The target is Mobilisation protein (MobC) from Eubacteriales.

Target sequence: MEKRKRLEARLTEQELKLIEEKMKKCGIRNKSAFLRKMAIDGCLIQLDLSDVKEMIRLLRINSNNLNQYARKANECGSVYEKDIRELQNQQKLIWVEMRKILENLSKLQK

Starting minibinder sequence: EDLEELREIIKELMKLTEKKMKLTKEIGKKLKNGKSSKKVYKDFEDNNEDLEKAAKRASKVLKKMQ

A model of the two together, with the target as the first chain:
């Protein structure tokens, strides 16, 4: 078994009480396990969720802009190639970011 | 779990985005050749509807995970 390293933090009495109250609500009695779980999983999960939320927002905006351009092209019989190319590039960048997020989420489960 | 559901939705969003990229190329090619296809524009709209549904599902899962 690998020897565990020690991590220490100074806490006020109020801070310790808050931590103990949260542990009680979760039913976790081991302070070390609680702190490891919250520090490792909590921070990482929140960051991933924010990135996912922002990426979904950008995807919807880009897809709606492309639909508007397609509708204009259908109505007018023409399309500005430069504008479509720019939107396609933005889609590719969003797709790459989605892949990165998916890979990170897969690592969390393993 | 909620994490696995989120992964599945992101996979679906990637598929839908890839399809829209292909549809965008098709529109560019057909307009260059002076041809128009109502089917491609319909597919564009269908793709956007699927994207909105998947995005809605993702938003619900994200709210549950908060």

All structures here are computed models, and every effect on binding is predicted from them rather than measured.

The first design carries Lys11Glu and Leu31Gly in the binder's first helix, and its predicted affinity stays about level with that of the starting parent. Glu11 rests against the target's Leu102 just as lysine does, which suggests that this contact depends little on charge. Gly31 gives up leucine's packing against target Ala73 and Val79 and only grazes the latter, while binder Lys20 gains a hydrogen bond to target Ser63. Neither mutation is kept.

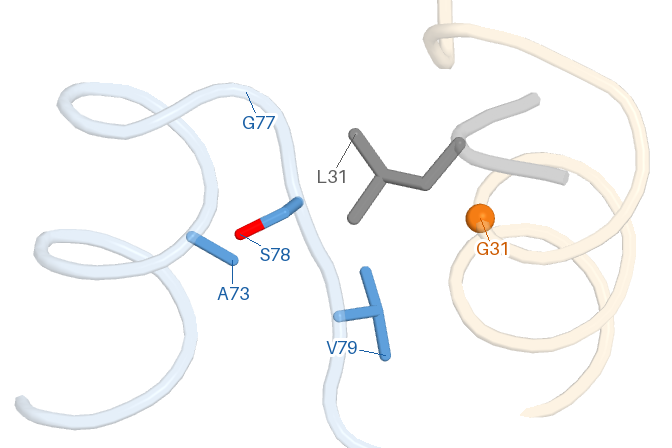
Leu31Gly, with the old residue in gray, the new one in orange and target Ala73, Gly77, Ser78 and Val79 in blue. The close-ups each come from a single predicted structure, whose polar contacts are dashed; the text follows the consensus of the predictions, so the two can differ.

For the Glu1Ser design, the computed affinity improves greatly. Neither residue makes a steady target contact from the binder's N-terminus. Binder Lys20 gains its hydrogen bond to target Ser63, but that also appears in the previous, neutral design, so the contacts do not explain the gain. This design becomes the parent.

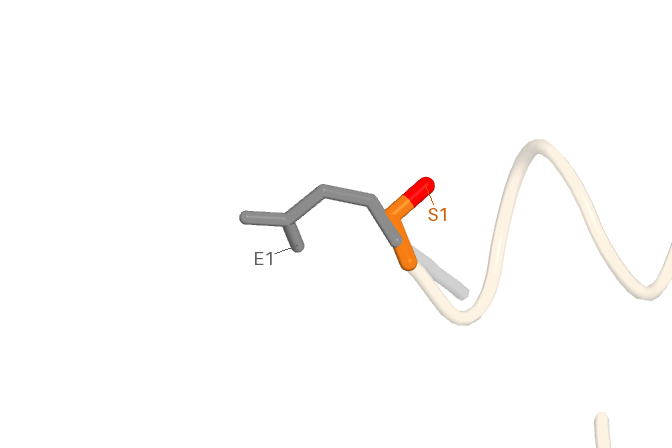
Glu1Ser, with no target residue near enough to be drawn.

Think of Ala55Gln, in the binder's second helix, as a large downgrade to predicted binding. Both side chains lie against target Arg60, but with glutamine the salt bridge from binder Glu52 to that arginine disappears, as do the hydrogen bonds from binder Lys20 and Asn48 to target Ser63. The longer side chain probably crowds a closely fitted site, and Ala55 stays.

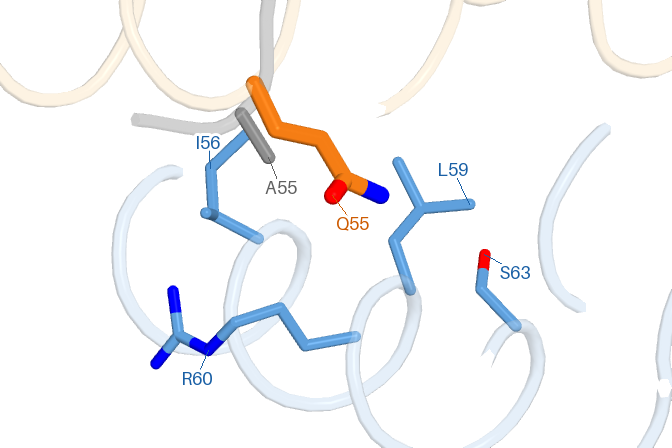
Ala55Gln beside target Ile56, Leu59, Arg60 and Ser63.

Modelled binding with Met65Glu worsens. This position, near the binder's C-terminus, touches target Leu49 before and after the mutation. A carboxylate is likely a poorer partner for that leucine than methionine's nonpolar chain, and the parent is unchanged.

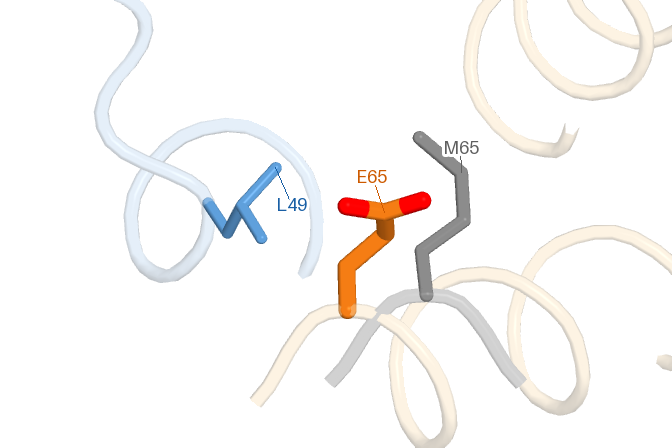
Met65Glu beside target Leu49.

The predicted outcome of Lys20Leu for engagement of the target is a loss. From the middle of the first helix, lysine lays its carbon chain against target Leu66 and hydrogen bonds to target Ser63. Leucine keeps the first contact and adds target Gln91, but has no polar tip to offer the serine, which may account for the decline. Lys20 is retained.

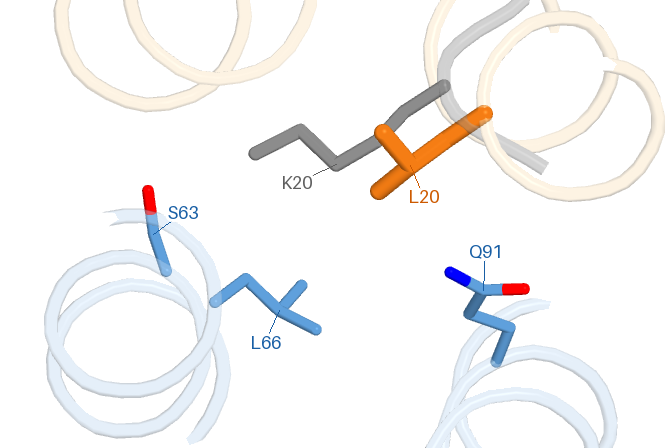
Lys20Leu among target Ser63, Leu66 and Gln91.

With Arg7Leu and Lys20Ile together, predicted binding goes down. In the first helix, Leu7 keeps arginine's contact with target Leu105 and trades target Leu102 for Gln109. Ile20 loses the hydrogen bond to target Ser63 and only brushes target Leu66 and Gln91. The result echoes Lys20Leu, although either mutation could be responsible, and both are dropped.

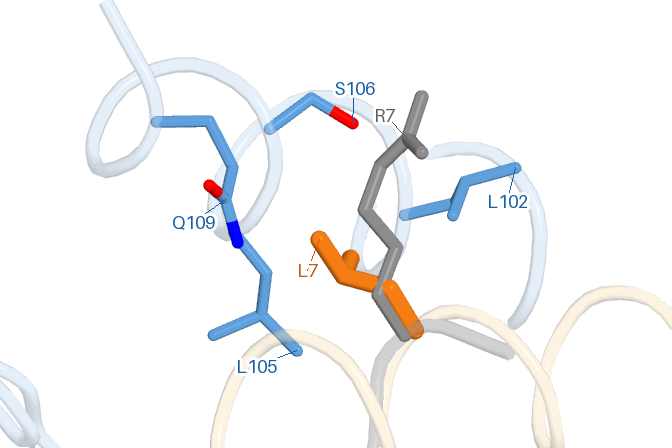
Arg7Leu facing target Leu102, Leu105, Ser106 and Gln109.

The Ala58Leu design's affinity is expected to sink far below the parent's. In the second helix, alanine scarcely reaches target Ile56, whereas leucine packs against both that residue and Val52. Farther along the interface, however, binder Tyr41 loses target Asn74, binder Leu31 loses target Gly77, and binder Asn48 loses its hydrogen bond to target Ser63. The added bulk may shift how the whole binder sits, and it is not carried forward.

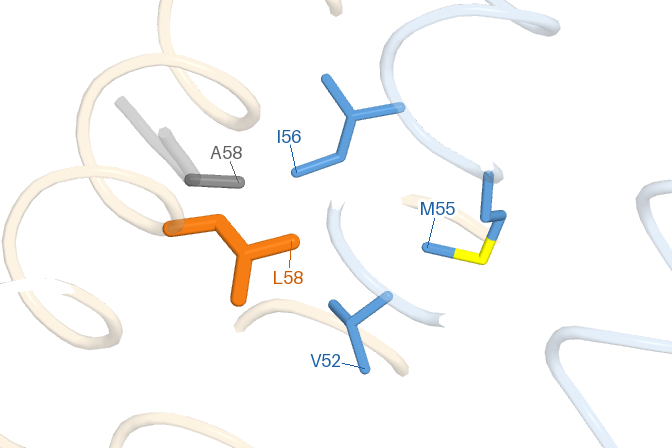
Ala58Leu near target Val52, Met55 and Ile56.

For Ala58Met, the computed affinity declines. Methionine also reaches target Val52 and Ile56, while binder Lys20 loses its hydrogen bond to target Ser63. A flexible, unbranched chain may be easier to accommodate than leucine, which would explain the smaller penalty, but both results suggest limited room. Ala58 stays.

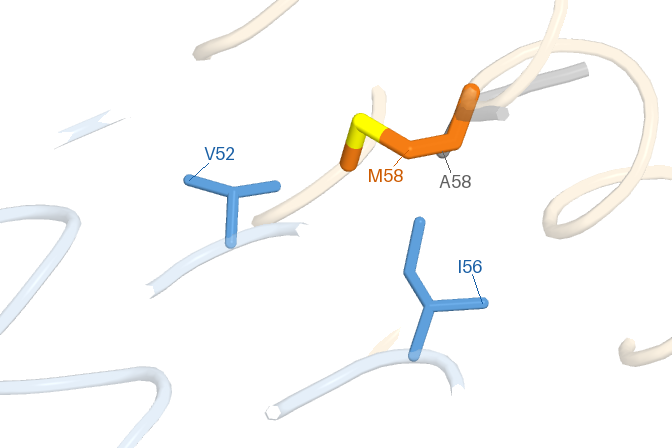
Ala58Met near target Val52 and Ile56.

Met65Trp amounts to a downgrade in predicted binding. The indole keeps methionine's contact with target Leu49 and extends to Leu47 in a target loop, so lost contacts do not explain the result. Taken with Met65Glu, it suggests a preference for a side chain that is both nonpolar and flexible. The parent keeps Met65.

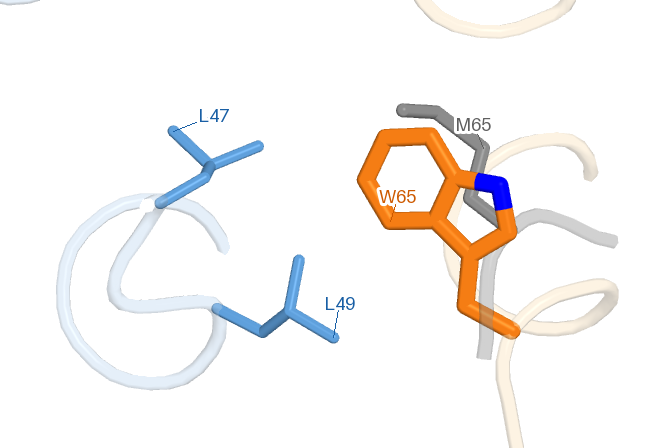
Met65Trp beside target Leu47 and Leu49.

Modelled binding with Lys20Asn and Leu31Ser holds. Asn20 still touches target Leu66 but lacks lysine's hydrogen bond to target Ser63. Ser31 leaves target Ala73 and Gly77 for Ser78 and hydrogen bonds to the backbone of target Val79, while binder Thr24 gains a hydrogen bond to target Gln91. These new bonds may offset the lost one, or a polar residue may simply suit position 20. Neither mutation is kept.

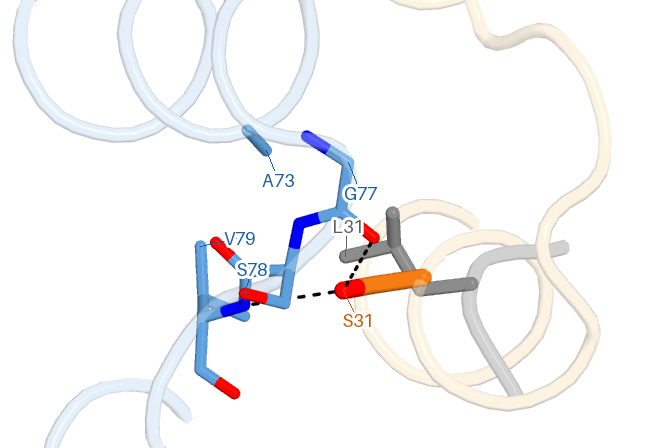
Leu31Ser alongside target Ala73, Gly77, Ser78 and Val79.

The outcome of Arg7Ile with Ser37Ile is a predicted improvement in binding. Ile7 keeps arginine's packing against target Leu102 and Leu105 and adds Gln109. In the loop between the binder's helices, Ser37 has no steady target contact, whereas Ile37 reaches target Ala73 and Asn74. Both mutations plausibly bury more nonpolar surface, but neither is tested alone, so the credit belongs to the pair. This design becomes the parent.

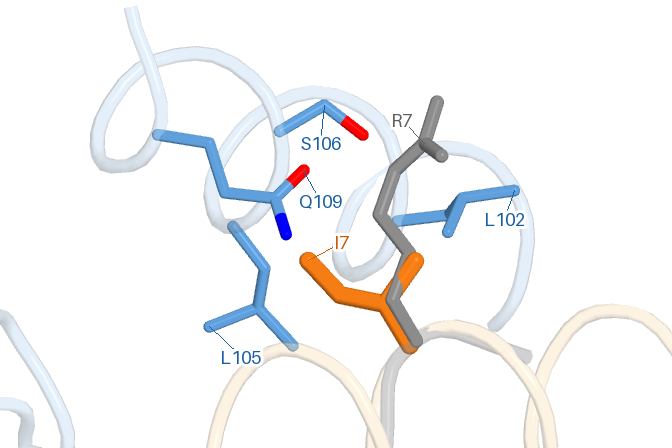
Arg7Ile facing target Leu102, Leu105, Ser106 and Gln109.

With Phe44Val, in the second helix, predicted binding goes up. Valine keeps the ring's contacts with target Leu66 and Asn67 and gives up Ala70. Binder Thr17 now packs against target Leu59, and binder Lys20 against target Ser63 and Leu66, although binder Asn48 loses its hydrogen bond to target Asn67. Removing the ring may let the first helix settle closer to the target. Val44 is carried forward in the new parent.

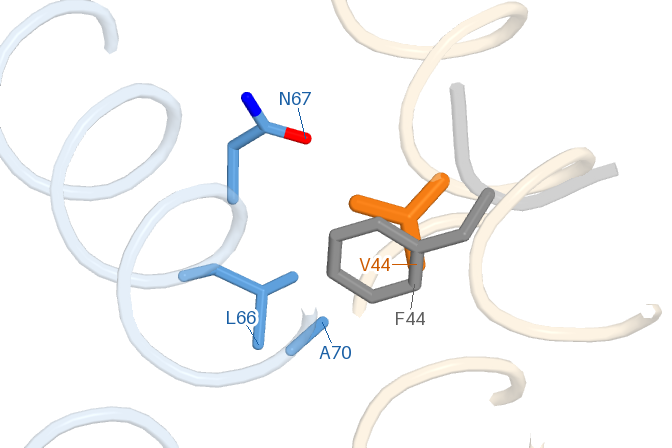
Phe44Val beside target Leu66, Asn67 and Ala70.

The Asn48Ile design's affinity is expected to stay about level with the parent's. One turn beyond binder Val44, isoleucine keeps asparagine's contact with target Ser63 and adds Asn67. Binder Lys20 gains a hydrogen bond to target Asn62, but binder Leu13 and Thr17 come away from target Leu59. The gains and losses appear to cancel, and Asn48 stays.

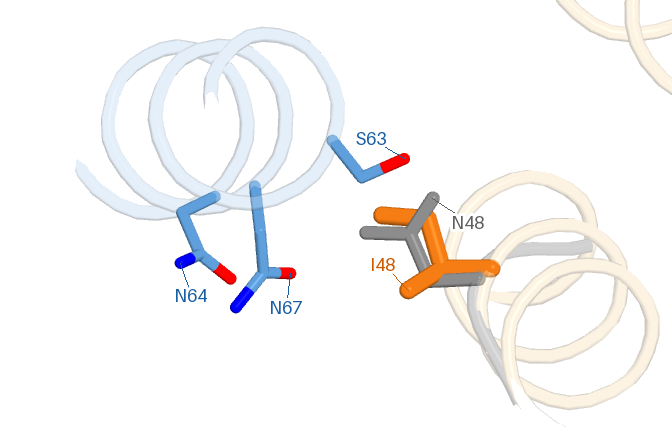
Asn48Ile near target Ser63, Asn64 and Asn67.

For the design with Ile7Lys and Val44Ala, the computed affinity declines. Lys7 still lies along target Leu102 and Leu105, and it touches Ser106 and hydrogen bonds to Gln109 on the same target helix. Ala44 hardly reaches target Leu66 and Asn67, where valine packs. Alanine may be too small for this site, though its effect cannot be separated from that of the lysine. Both mutations are dropped.

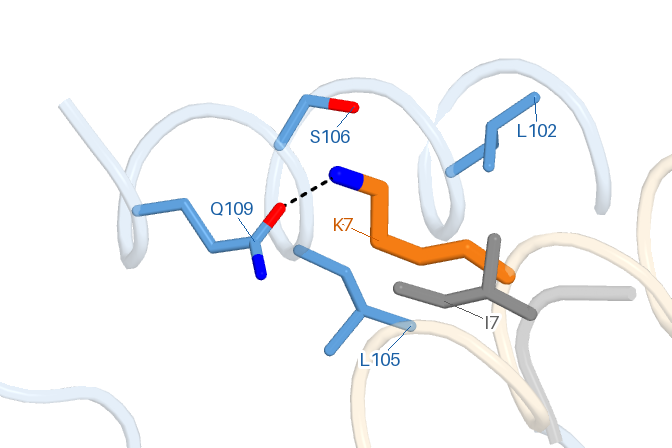
Ile7Lys facing target Leu102, Leu105, Ser106 and Gln109.

Think of Tyr41Lys as a neutral mutation for predicted binding. Early in the second helix, tyrosine covers target Ala70, Arg71 and Asn74, while lysine keeps only Ala70. Other contacts rearrange: binder Leu31 and Lys32 reach target Val79, and binder Met21 leaves target Trp95. The aromatic ring seems dispensable, but the parent remains as it is.

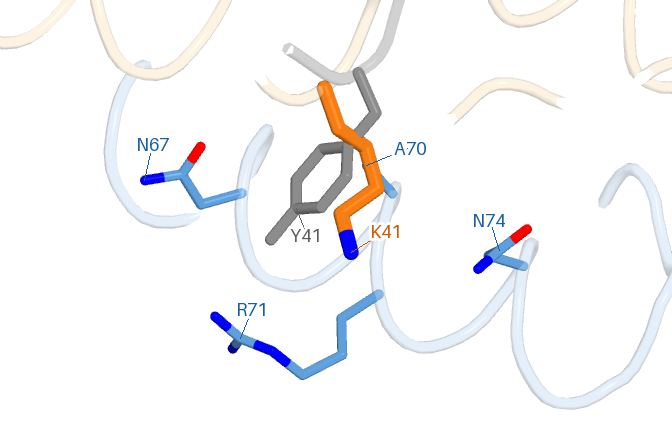
Tyr41Lys alongside target Asn67, Ala70, Arg71 and Asn74.

Modelled binding with Leu51Lys worsens sharply. From the middle of the second helix, leucine packs against target Leu59 and Arg60, whereas lysine makes only glancing contact with target Leu59, Asn62 and Ser63. The first helix also loses packing at binder Thr17, Lys20 and Met21. A positive charge is probably costly beside a leucine and an arginine, and Leu51 is retained.

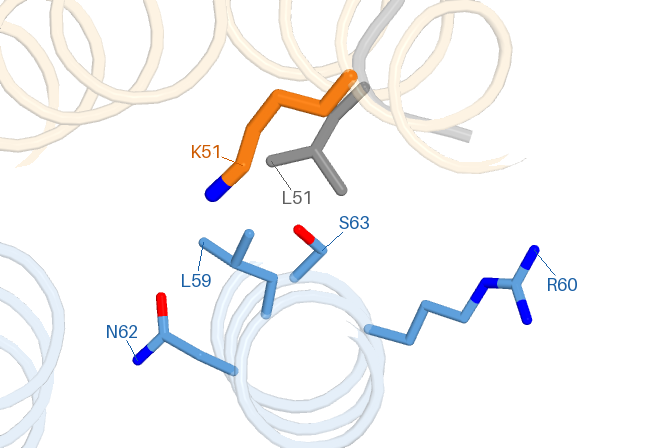
Leu51Lys among target Leu59, Arg60, Asn62 and Ser63.

The predicted outcome of Met14Ile is essentially no change in binding. Both residues reach target Met98 and Arg99 from the first helix, but isoleucine exchanges target Trp95 for Leu102. One hydrophobic contact apparently substitutes for another, and the parent keeps Met14.

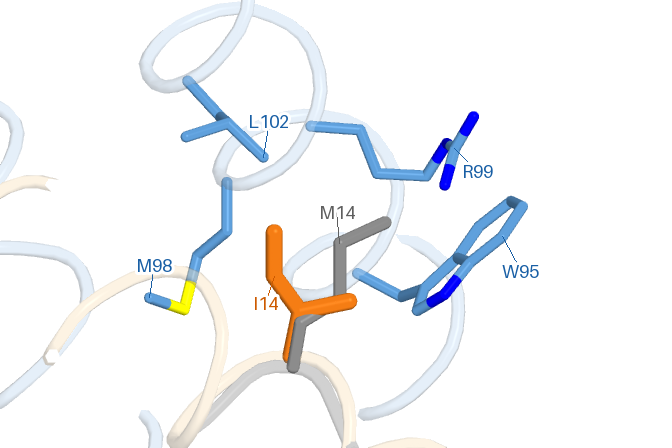
Met14Ile near target Trp95, Met98, Arg99 and Leu102.

With Leu13Trp, predicted binding goes down. Leucine touches target Leu59, and tryptophan spreads farther across target Val52, Ile56 and Met98. Along the same binder helix, however, Thr17 loses target Leu59, Met21 loses target Trp95, and Thr24 loses its packing against target Gln91. The large ring may prop the helix away from the target, and Leu13 stays.

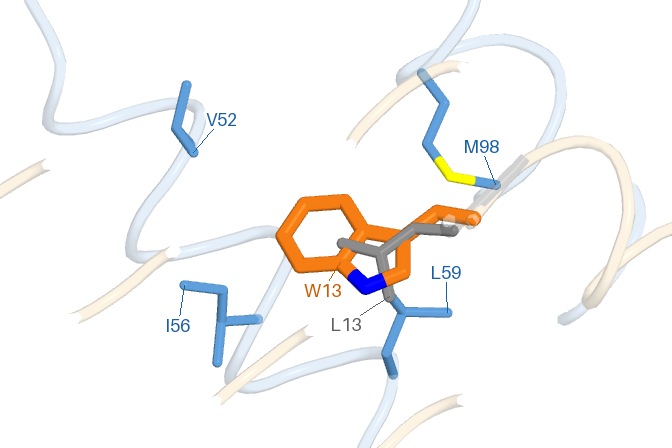
Leu13Trp among target Val52, Ile56, Leu59 and Met98.

The design with Ile7Asn and Asn48His has a predicted affinity about level with the parent's. Asn7 keeps target Leu105 but loses isoleucine's packing against Leu102 and Gln109. Where Asn48 only touches target Ser63, His48 also hydrogen bonds to it and reaches target Asn64 and Asn67. A better match to this polar patch may balance the reduced packing at position 7. Neither mutation is kept.

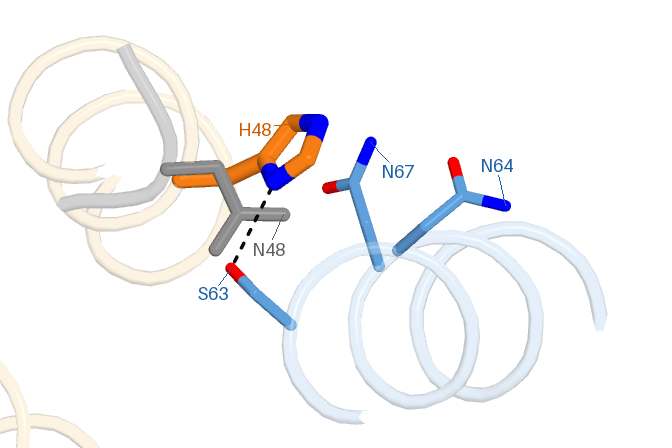
Asn48His near target Ser63, Asn64 and Asn67.

The best design overall carries Glu1Ser, Arg7Ile, Ser37Ile and Phe44Val. It is predicted to bind far better than the starting sequence, and its interface is modelled with confidence.

Final sequence: SDLEELIEIIKELMKLTEKKMKLTKEIGKKLKNGKSIKKVYKDVEDNNEDLEKAAKRASKVLKKMQ

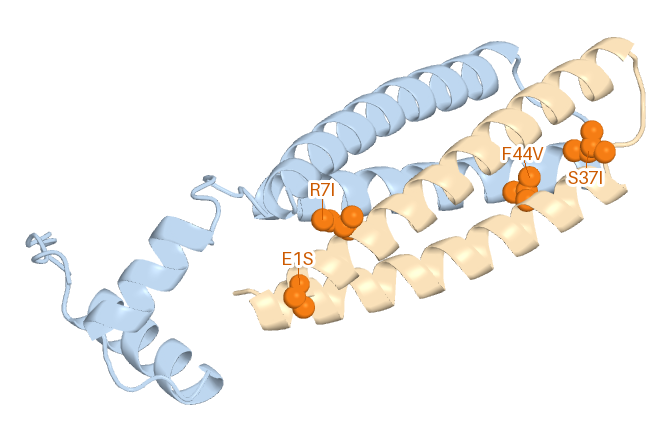
The final complex, with the target in pale blue, the binder in pale orange and the side chains that differ from the start as orange spheres.

The predictions favor a binder that meets MobC's helices with medium-sized nonpolar side chains. On the binder's first helix, Ile7 and Ile10 meet the patch around target Leu102, Leu13 meets target Leu59, and Met14, Thr17 and Met21 gather around target Trp95, with isoleucine also tolerated at position 14. Ile37 in the binder's loop extends the interface over target Ala73 and Asn74, though its benefit is seen only together with Ile7. On the second helix, the favored residues are valine at 44 against target Leu66, leucine at 51 against target Leu59, and methionine at 65 against target Leu49.

The favored design also keeps polar contacts, with binder Lys20 hydrogen bonding to target Ser63 and binder Glu52 pairing with target Arg60. Serine is strongly preferred to glutamate at binder position 1, for reasons the contacts do not reveal, while positions 41 and 48 tolerate quite different side chains. The predictions argue against lysine at binder position 51, glutamate at 65, a purely nonpolar residue at 20, and tryptophan at 13 or 65. They favor keeping alanine at 55 and 58, where every larger side chain tried costs contacts elsewhere and lowers predicted binding.